Reshaping a nanobody against a carbonic anhydrase

Our target was a carbonic anhydrase from the Parcubacteria group of bacteria, and the sequence we used may be just one domain of the protein.

Target sequence: MAHHCSTLVLHCIDFRFGKTIKEYLEGKGLLGDADIVAVAGGAKNIADPKFPSDTEFLLRQIDTSKQLHDIHHVVLMNHTDCGAYGGRAAFPDAAAERARLCADLRKAALVIQTYNPRLEVSLSLAVIDGETVRIEEIE

The site was a mostly helical surface, and the binder set against it was a nanobody of 114 residues. Both chains are numbered sequentially, so the nanobody's positions follow no antibody numbering scheme.

Starting nanobody: QVQLVETGGGLVQPGGSLRLSCTASGFISGILYETWYRQAPGKQRELVAVILTGNGNTNYTDSVRGRFTISRDNTKNMVYLQMNSLKPEDTAVYYCNVFSPDSWGQGTQVTVSS

This is the structural model for those sequences.
């Protein structure tokens, strides 16, 4: 039995995205090869924590995943209409919401990579578009 | 609760250097990293550099890598941004930040112009 996985995935607890996230991870070959960390607000907890201890805790989870499972990759996923950001209504338009969500993803990636330079970080955004949800990869 | 004061900005010719300083006053507990941002007129604030308080590791956005250096003096509780080889596109108001993007100081203006 393998005791290693390649990746840690950090995403929000939001129940609306569960199926889409699972399908996305399956398509990437990550089901059975990724540690999953679901927390309210996702990467916001690293980029704009309500408490410093939120960031500290998540960095420890990444460390634990590296120590126990030898991960070398972290996937950060934020989503639109996130309650931790005040939902879509907290933004003047969709472009402003997207800009904030992506900026937080990029900041969290920089912090993680500064914390452990050997980790690769990929960014994703789960987007609600009417009745559908899709995952976009962010550069 | 936390007051951030950025200093050291000014007018400099292309190729010049400036050193920015950031002091934080008020109660700050459990800071894990400190950052510098900049904002050019009509643009959104952008992250420039990060330093971790625990081990001193640093990182930078690509536009400044190799030209800017973030550092910390733990005895003075101060963070610095040394900016070398300045270009006109570095013209911006520079801000330090230790917590929430909603908690900003006045910033310090850097103008790179011939």
């Amino acid at each position: 039995m393998a005791h290693h996985c390649s990746t840690l995935v950090l995403h929000c607890i939001d129940f609306r995205f569960g199926k889409t996230i699972k399908e996305y991870l399956e398509g990437k070959g990550l089901l059975g090869d990724a540690d999953i960390v679901a927390v309210a607000g996702g990467a916001k907890n690293i980029a704009d924590p309500k408490f410093p201890s939120d960031t500290e805790f998540l960095l420890r989870q990444i460390d634990t995943s590296k120590q126990l499972h030898d991960i070398h990759h972290v996937v950060l996923m934020n989503h639109t209409d996130c309650g931790a950001y005040g939902g879509r209504a907290a933004f003047p338009d969709a472009a402003a919401e997207r800009a904030r969500l992506c900026a937080d993803l990029r900041k969290a990636a920089l912090v993680i990579q500064t914390y452990n330079p050997r980790l690769e970080v990929s960014l994703s955004l789960a987007v609600i578009d009417g009745e559908t949800v899709r995952i976009e990869e962010i550069e | 609760q936390v007051q951030l004061v950025e200093t050291g900005g000014g007018l400099v010719q292309p190729g010049g250097s400036l050193r920015l300083s950031c002091t934080a006053s008020g109660f700050i507990s459990g800071i894990l990293y400190e950052t510098w941002y900049r904002q050019a007129p009509g643009k959104q604030r952008e992250l420039v550099a990060v330093i971790l308080t625990g081990n001193g590791n640093t990182n930078y956005t690509d536009s400044v890598r190799g030209r800017f250096t973030i550092s910390r003096d733990n005895t003075k509780n101060m963070v610095y941004l040394q900016m070398n080889s300045l270009k006109p596109e570095d013209t911006a108001v520079y801000y330090c930040n230790v917590f929430s993007p909603d908690s900003w100081g006045q910033g310090t203006q850097v103008t790179v112009s011939s």

Every structure and binding effect you will meet here was computed, and none was measured.

At the outset, the binder's CDR1 laid Leu32 against the target's Thr55 and Glu56, while Tyr33 hydrogen-bonded to the backbone of the target's Ile46 and Ala47. The framework residues Tyr37 and Leu47 met the target's Lys107. CDR2 covered the helix carrying Leu110, Thr114 and Tyr115, and CDR3 reached the target's Asp48 and Pro52. Each design was made from the best one so far, which I'll call the working design, and was compared with it.

We began in CDR3 with S100P, and engagement with the target was predicted to fade sharply. The binder's Ser100 had hydrogen-bonded to Asp48, in a target loop. Proline has no hydroxyl or backbone NH to donate, and it restricts the backbone, so it may have both removed the bond and distorted CDR3. The variant could not be placed reliably on the target, however, so its contacts were unknown.

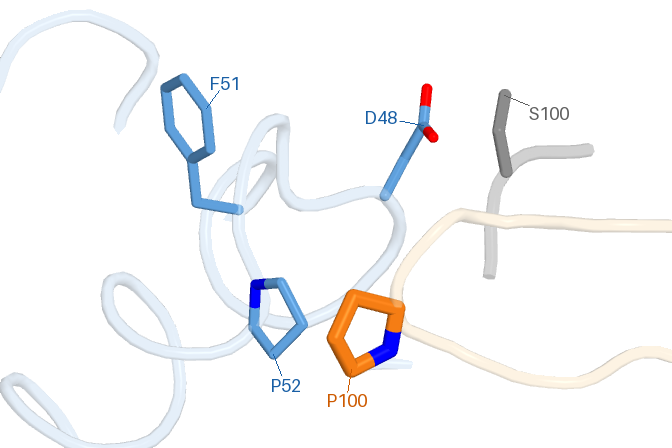
S100P, with the variant laid onto the earlier design's pose, showing the old side chain in gray, the new one in orange, and the target's Asp48, Phe51 and Pro52 in blue. These views use one predicted model apiece and draw its polar contacts as dashes; the text counts only contacts that most of the models share.

Next to the working design, the N57Q variant was predicted to bind worse. Asn57, in CDR2, had rested against the target's Thr114 and hydrogen-bonded to its backbone. Glutamine offered the same amide one carbon farther out, but it only grazed Thr114. The binder's Leu32 picked up a backbone hydrogen bond to the target's Tyr115, which apparently did not make up for the loss.

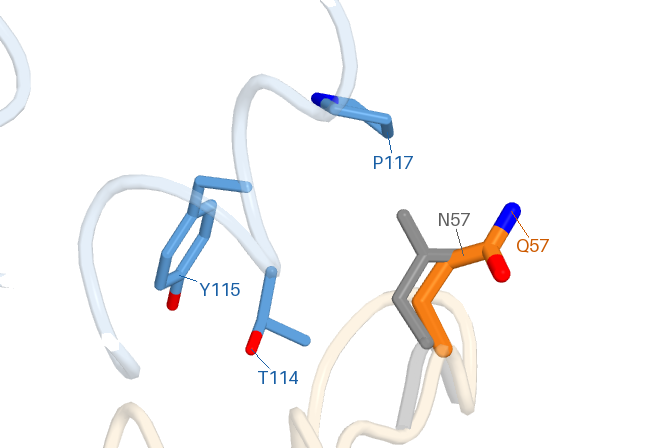
N57Q beside the target's Thr114, Tyr115 and Pro117.

With Y33L, in CDR1, the binder's modelled hold loosened. The tyrosine had done two jobs, bonding to the backbone of the target's Ile46 and Ala47 while leaning on Lys107 and Val111. Leucine met the target's Leu59 instead, and the whole binder shifted. A few new contacts formed, but the binder's Leu32 left Thr55 and Glu56, and its Tyr37 lost a hydrogen bond to Lys107. I take this to mean that the tyrosine's reach and hydroxyl helped set the binder's position.

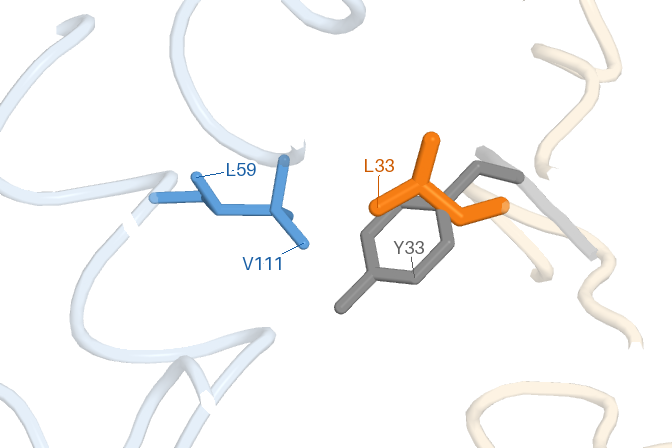
Y33L, with the old binder laid onto the new pose, near the target's Leu59 and Val111.

Engineered into the working design, T35D loosened predicted binding. Thr35, in CDR1, had only brushed the target's Lys107, whereas aspartate formed a salt bridge with it. That sounds like a gain, and the contacts alone did not explain the result. One possibility is that stripping water from a carboxylate in this sheltered spot cost more than the ion pair returned.

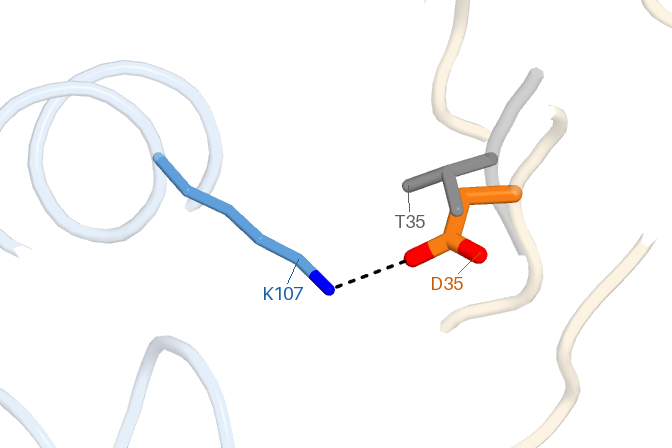
T35D and the target's Lys107.

The N57F variant's predicted affinity sank below that of the working design. Phenylalanine could not supply the asparagine's hydrogen bond to the backbone of the target's Thr114, and its ring hardly touched that residue. As with glutamine, a contact seemed to have been given up with little in return.

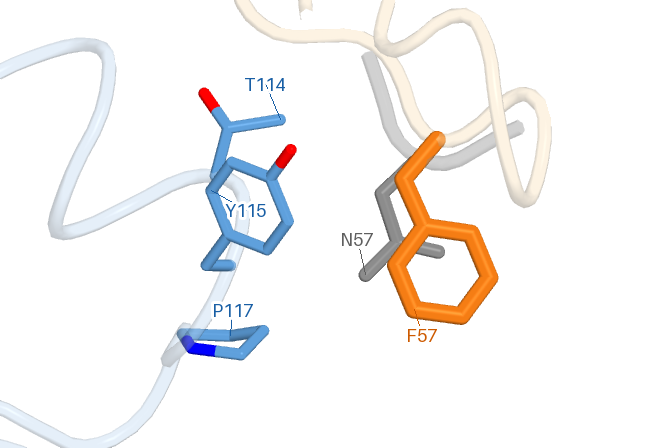
N57F beside the target's Thr114, Tyr115 and Pro117.

T35E greatly weakened computed binding. Where threonine had made a glancing contact with the target's Lys107, glutamate left the binder with no dependable placement at all. Both acids had now fared worse than threonine, which suggested that this position took a negative charge poorly, and the longer side chain may have added crowding.

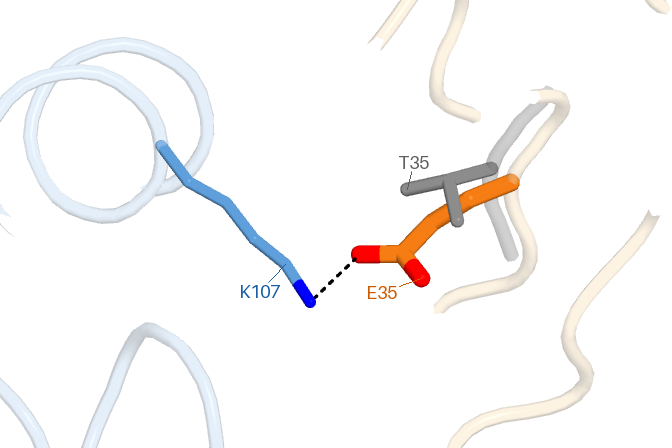
T35E and the target's Lys107.

For N55Y, in CDR2, predicted engagement with the target faded. The asparagine had scarcely reached the target's Tyr115, and the new tyrosine settled against it, so the added contact gave no reason for the decline. The cost may have lain within the binder, since asparagine suits tight turns and this one sat between two glycines.

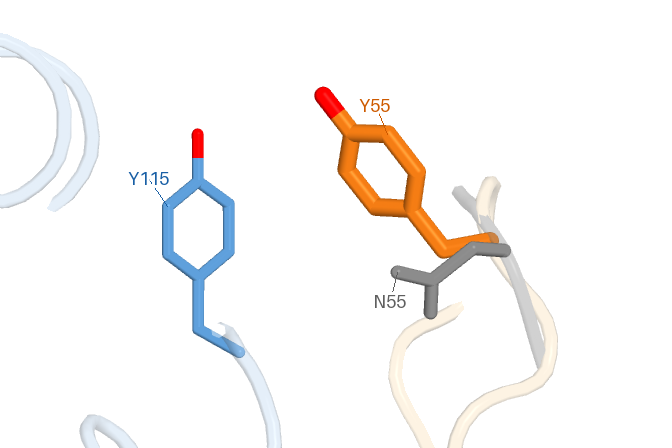
N55Y and the target's Tyr115.

Compared with the working design, the F99Q variant was predicted to bind better. Phe99, in CDR3, had lain against the target's Pro52. Glutamine nestled against Pro49 and hydrogen-bonded to Thr55, although the binder's Asn57 no longer sat snugly on Thr114. This pocket offered a hydroxyl among its prolines, and a flexible side chain with a polar tip probably suited that mixture better than a ring did. F99Q became part of the working design.

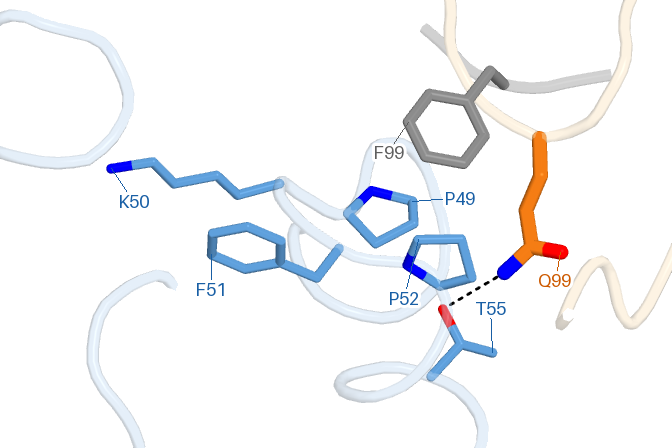
F99Q among the target's Pro49, Lys50, Phe51, Pro52 and Thr55.

With I28L, the predicted hold on the target was essentially unchanged. Neither isoleucine nor leucine made a lasting contact from this CDR1 position, so trading one hydrophobic isomer for the other presumably gave the target little to notice. Ile28 stayed.

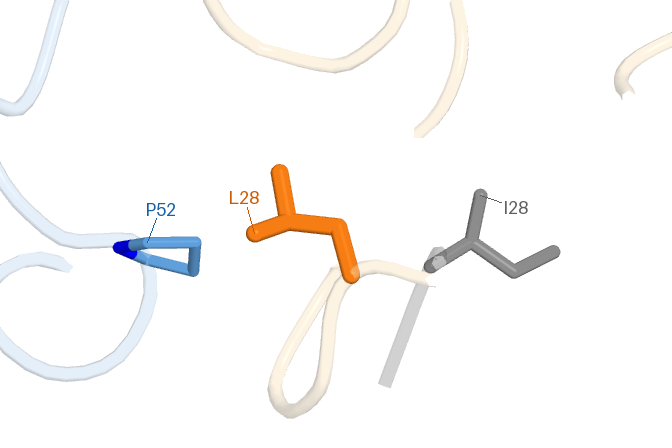
I28L shown with the target's Pro52.

Introducing L32D, also in CDR1, loosened modelled binding drastically. Leucine had sat against the target's Thr55 and Glu56, and aspartate touched the same two residues. The neighbors were unchanged, but a nonpolar side chain had become a negative charge next to a glutamate. Repulsion and the loss of hydrophobic contact were the likely causes.

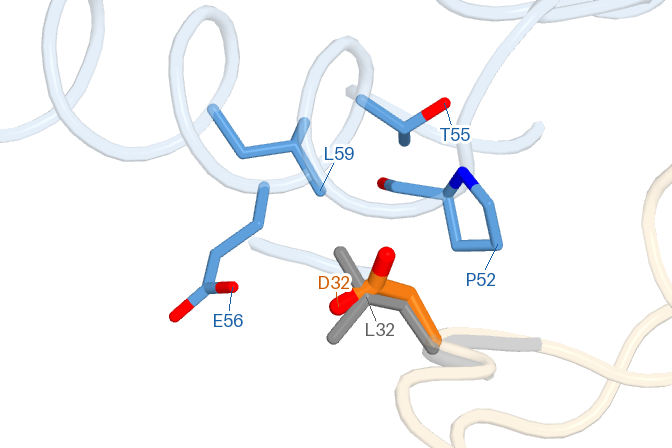
L32D among the target's Pro52, Thr55, Glu56 and Leu59.

The L32H variant's computed affinity fell below that of the working design. Histidine hydrogen-bonded to the target's Glu56 and touched Pro52 in place of Thr55, while the binder's Asn57 regained its close fit to Thr114. The loss was smaller than with aspartate, as you might expect without the charge clash. Still, both polar replacements trailed leucine, which suggested that nonpolar contact was worth more here than a hydrogen bond.

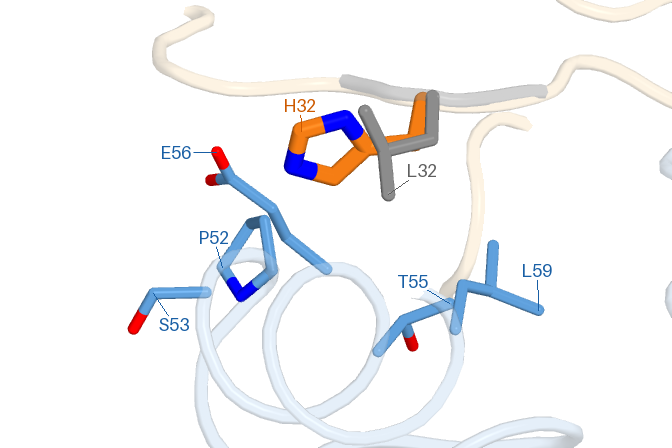
L32H among the target's Pro52, Ser53, Thr55, Glu56 and Leu59.

T58S, in CDR2, strengthened predicted binding. Threonine and serine both merely skimmed the target's Thr114, and the differences appeared elsewhere. The binder's Leu32 gained a backbone hydrogen bond to the target's Tyr115, while its Asn57 and Asn59 lost hydrogen bonds to Thr114. Removing a methyl group may have let the binder settle differently, but these contacts did not clearly account for the gain. The swap was kept, so the working design now carried F99Q/T58S.

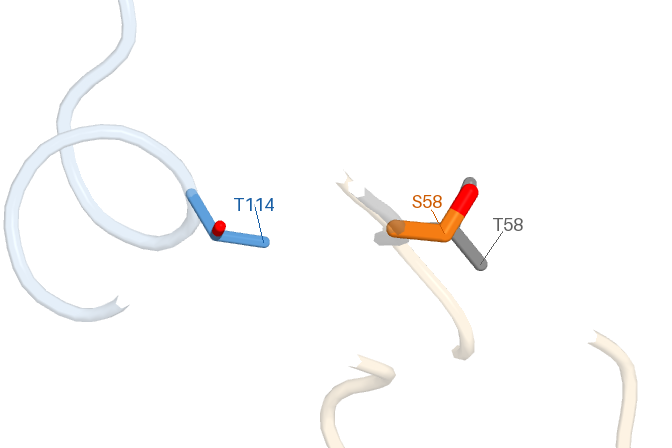
T58S and the target's Thr114.

With P101S, in CDR3, engagement with the target was predicted to intensify. Proline had simply rested against the target's Asp48. Serine hydrogen-bonded to that aspartate through both its side chain and its backbone. The swap supplied a hydroxyl and freed a backbone NH, two donors well suited to a carboxylate, and that probably explained the gain. It joined the working design.

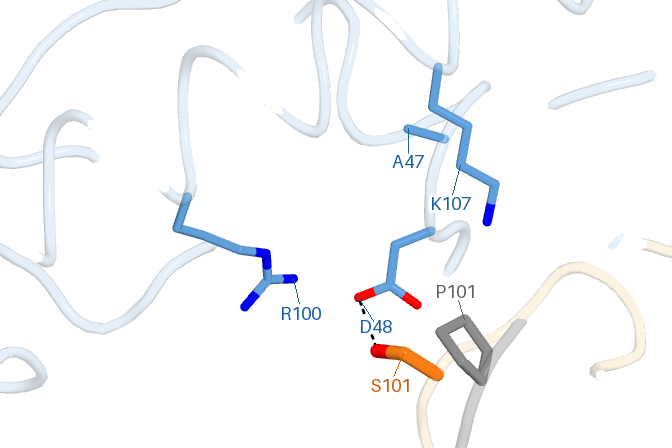
P101S near the target's Ala47, Asp48, Arg100 and Lys107.

Set beside the working design, the N57Y variant was predicted to bind about equally well. Asparagine and tyrosine alike made only faint contact with the target's Thr114. Recall that glutamine and phenylalanine had been tried while Asn57 still bonded to the target's backbone. That bond had disappeared with T58S, so there was probably little left to lose. Asn57 was retained.

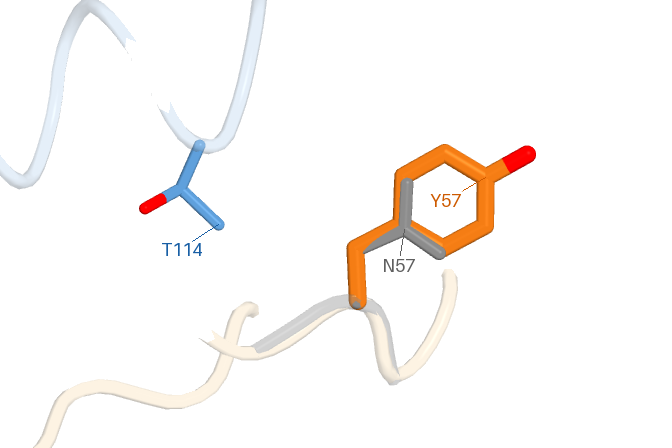
N57Y and the target's Thr114.

With N59P, in CDR2, the modelled hold loosened severely. Asparagine had lain across the target's Leu110 and Thr114, whereas proline touched Gln113 and Thr114. The backbone hydrogen bonds from the binder's Leu32 to Tyr115 and from its Ser101 to Asp48 also vanished. Proline fits poorly in a beta strand, and losses in both of the other CDRs suggested that it had disturbed the seating of the whole binder.

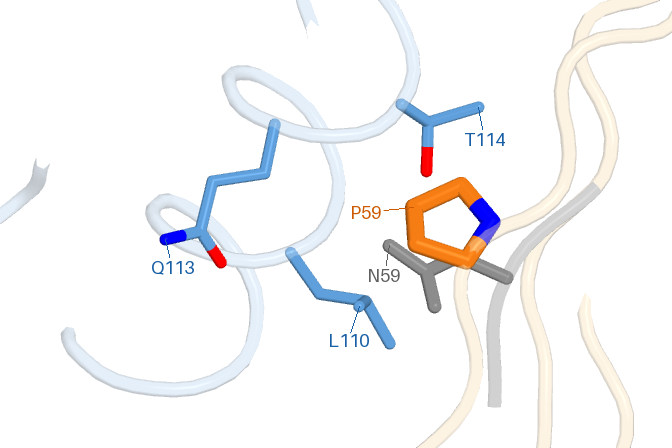
N59P beside the target's Leu110, Gln113 and Thr114.

The best design overall was therefore T58S/F99Q/P101S. It was predicted to bind far better than the starting nanobody, and its interface was modelled with confidence.

Final nanobody: QVQLVETGGGLVQPGGSLRLSCTASGFISGILYETWYRQAPGKQRELVAVILTGNGNSNYTDSVRGRFTISRDNTKNMVYLQMNSLKPEDTAVYYCNVQSSDSWGQGTQVTVSS

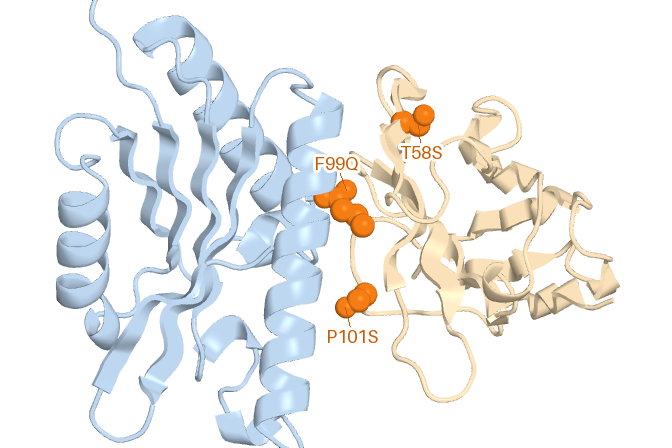
The whole final complex, with the target in pale blue, the binder in pale orange, and the side chains that differ from the start as orange spheres.

So what did this target want from a binder? In CDR1, the predictions favored nonpolar leucine at position 32, against the target's Thr55 and Glu56, and tyrosine at 33, reaching the backbone of Ile46 and Ala47. In CDR3, they favored neutral hydrogen-bonding side chains, with glutamine at 99 for the target's Thr55 and serine at 101 for its Asp48. In CDR2, they preferred serine to threonine at 58 and kept asparagine at 59, across Leu110 and Thr114. The binder's Tyr37, Leu47, Val50 and Leu52 covered the helix from Lys107 to Tyr115, though none of them was varied. Nor was its Asp102, which ended up close to the like-charged Asp48.

The predictions went against acids at binder positions 32 and 35, proline at 59 and 100, and tyrosine at 55, and against replacing Asn57 while it held its bond to the target's backbone. A new salt bridge or aromatic contact was not enough in itself. What they favored most clearly was keeping the hydrophobic contacts of CDR1 and the tyrosine that anchored it, while giving the target's Asp48 and Thr55 uncharged hydrogen-bond partners.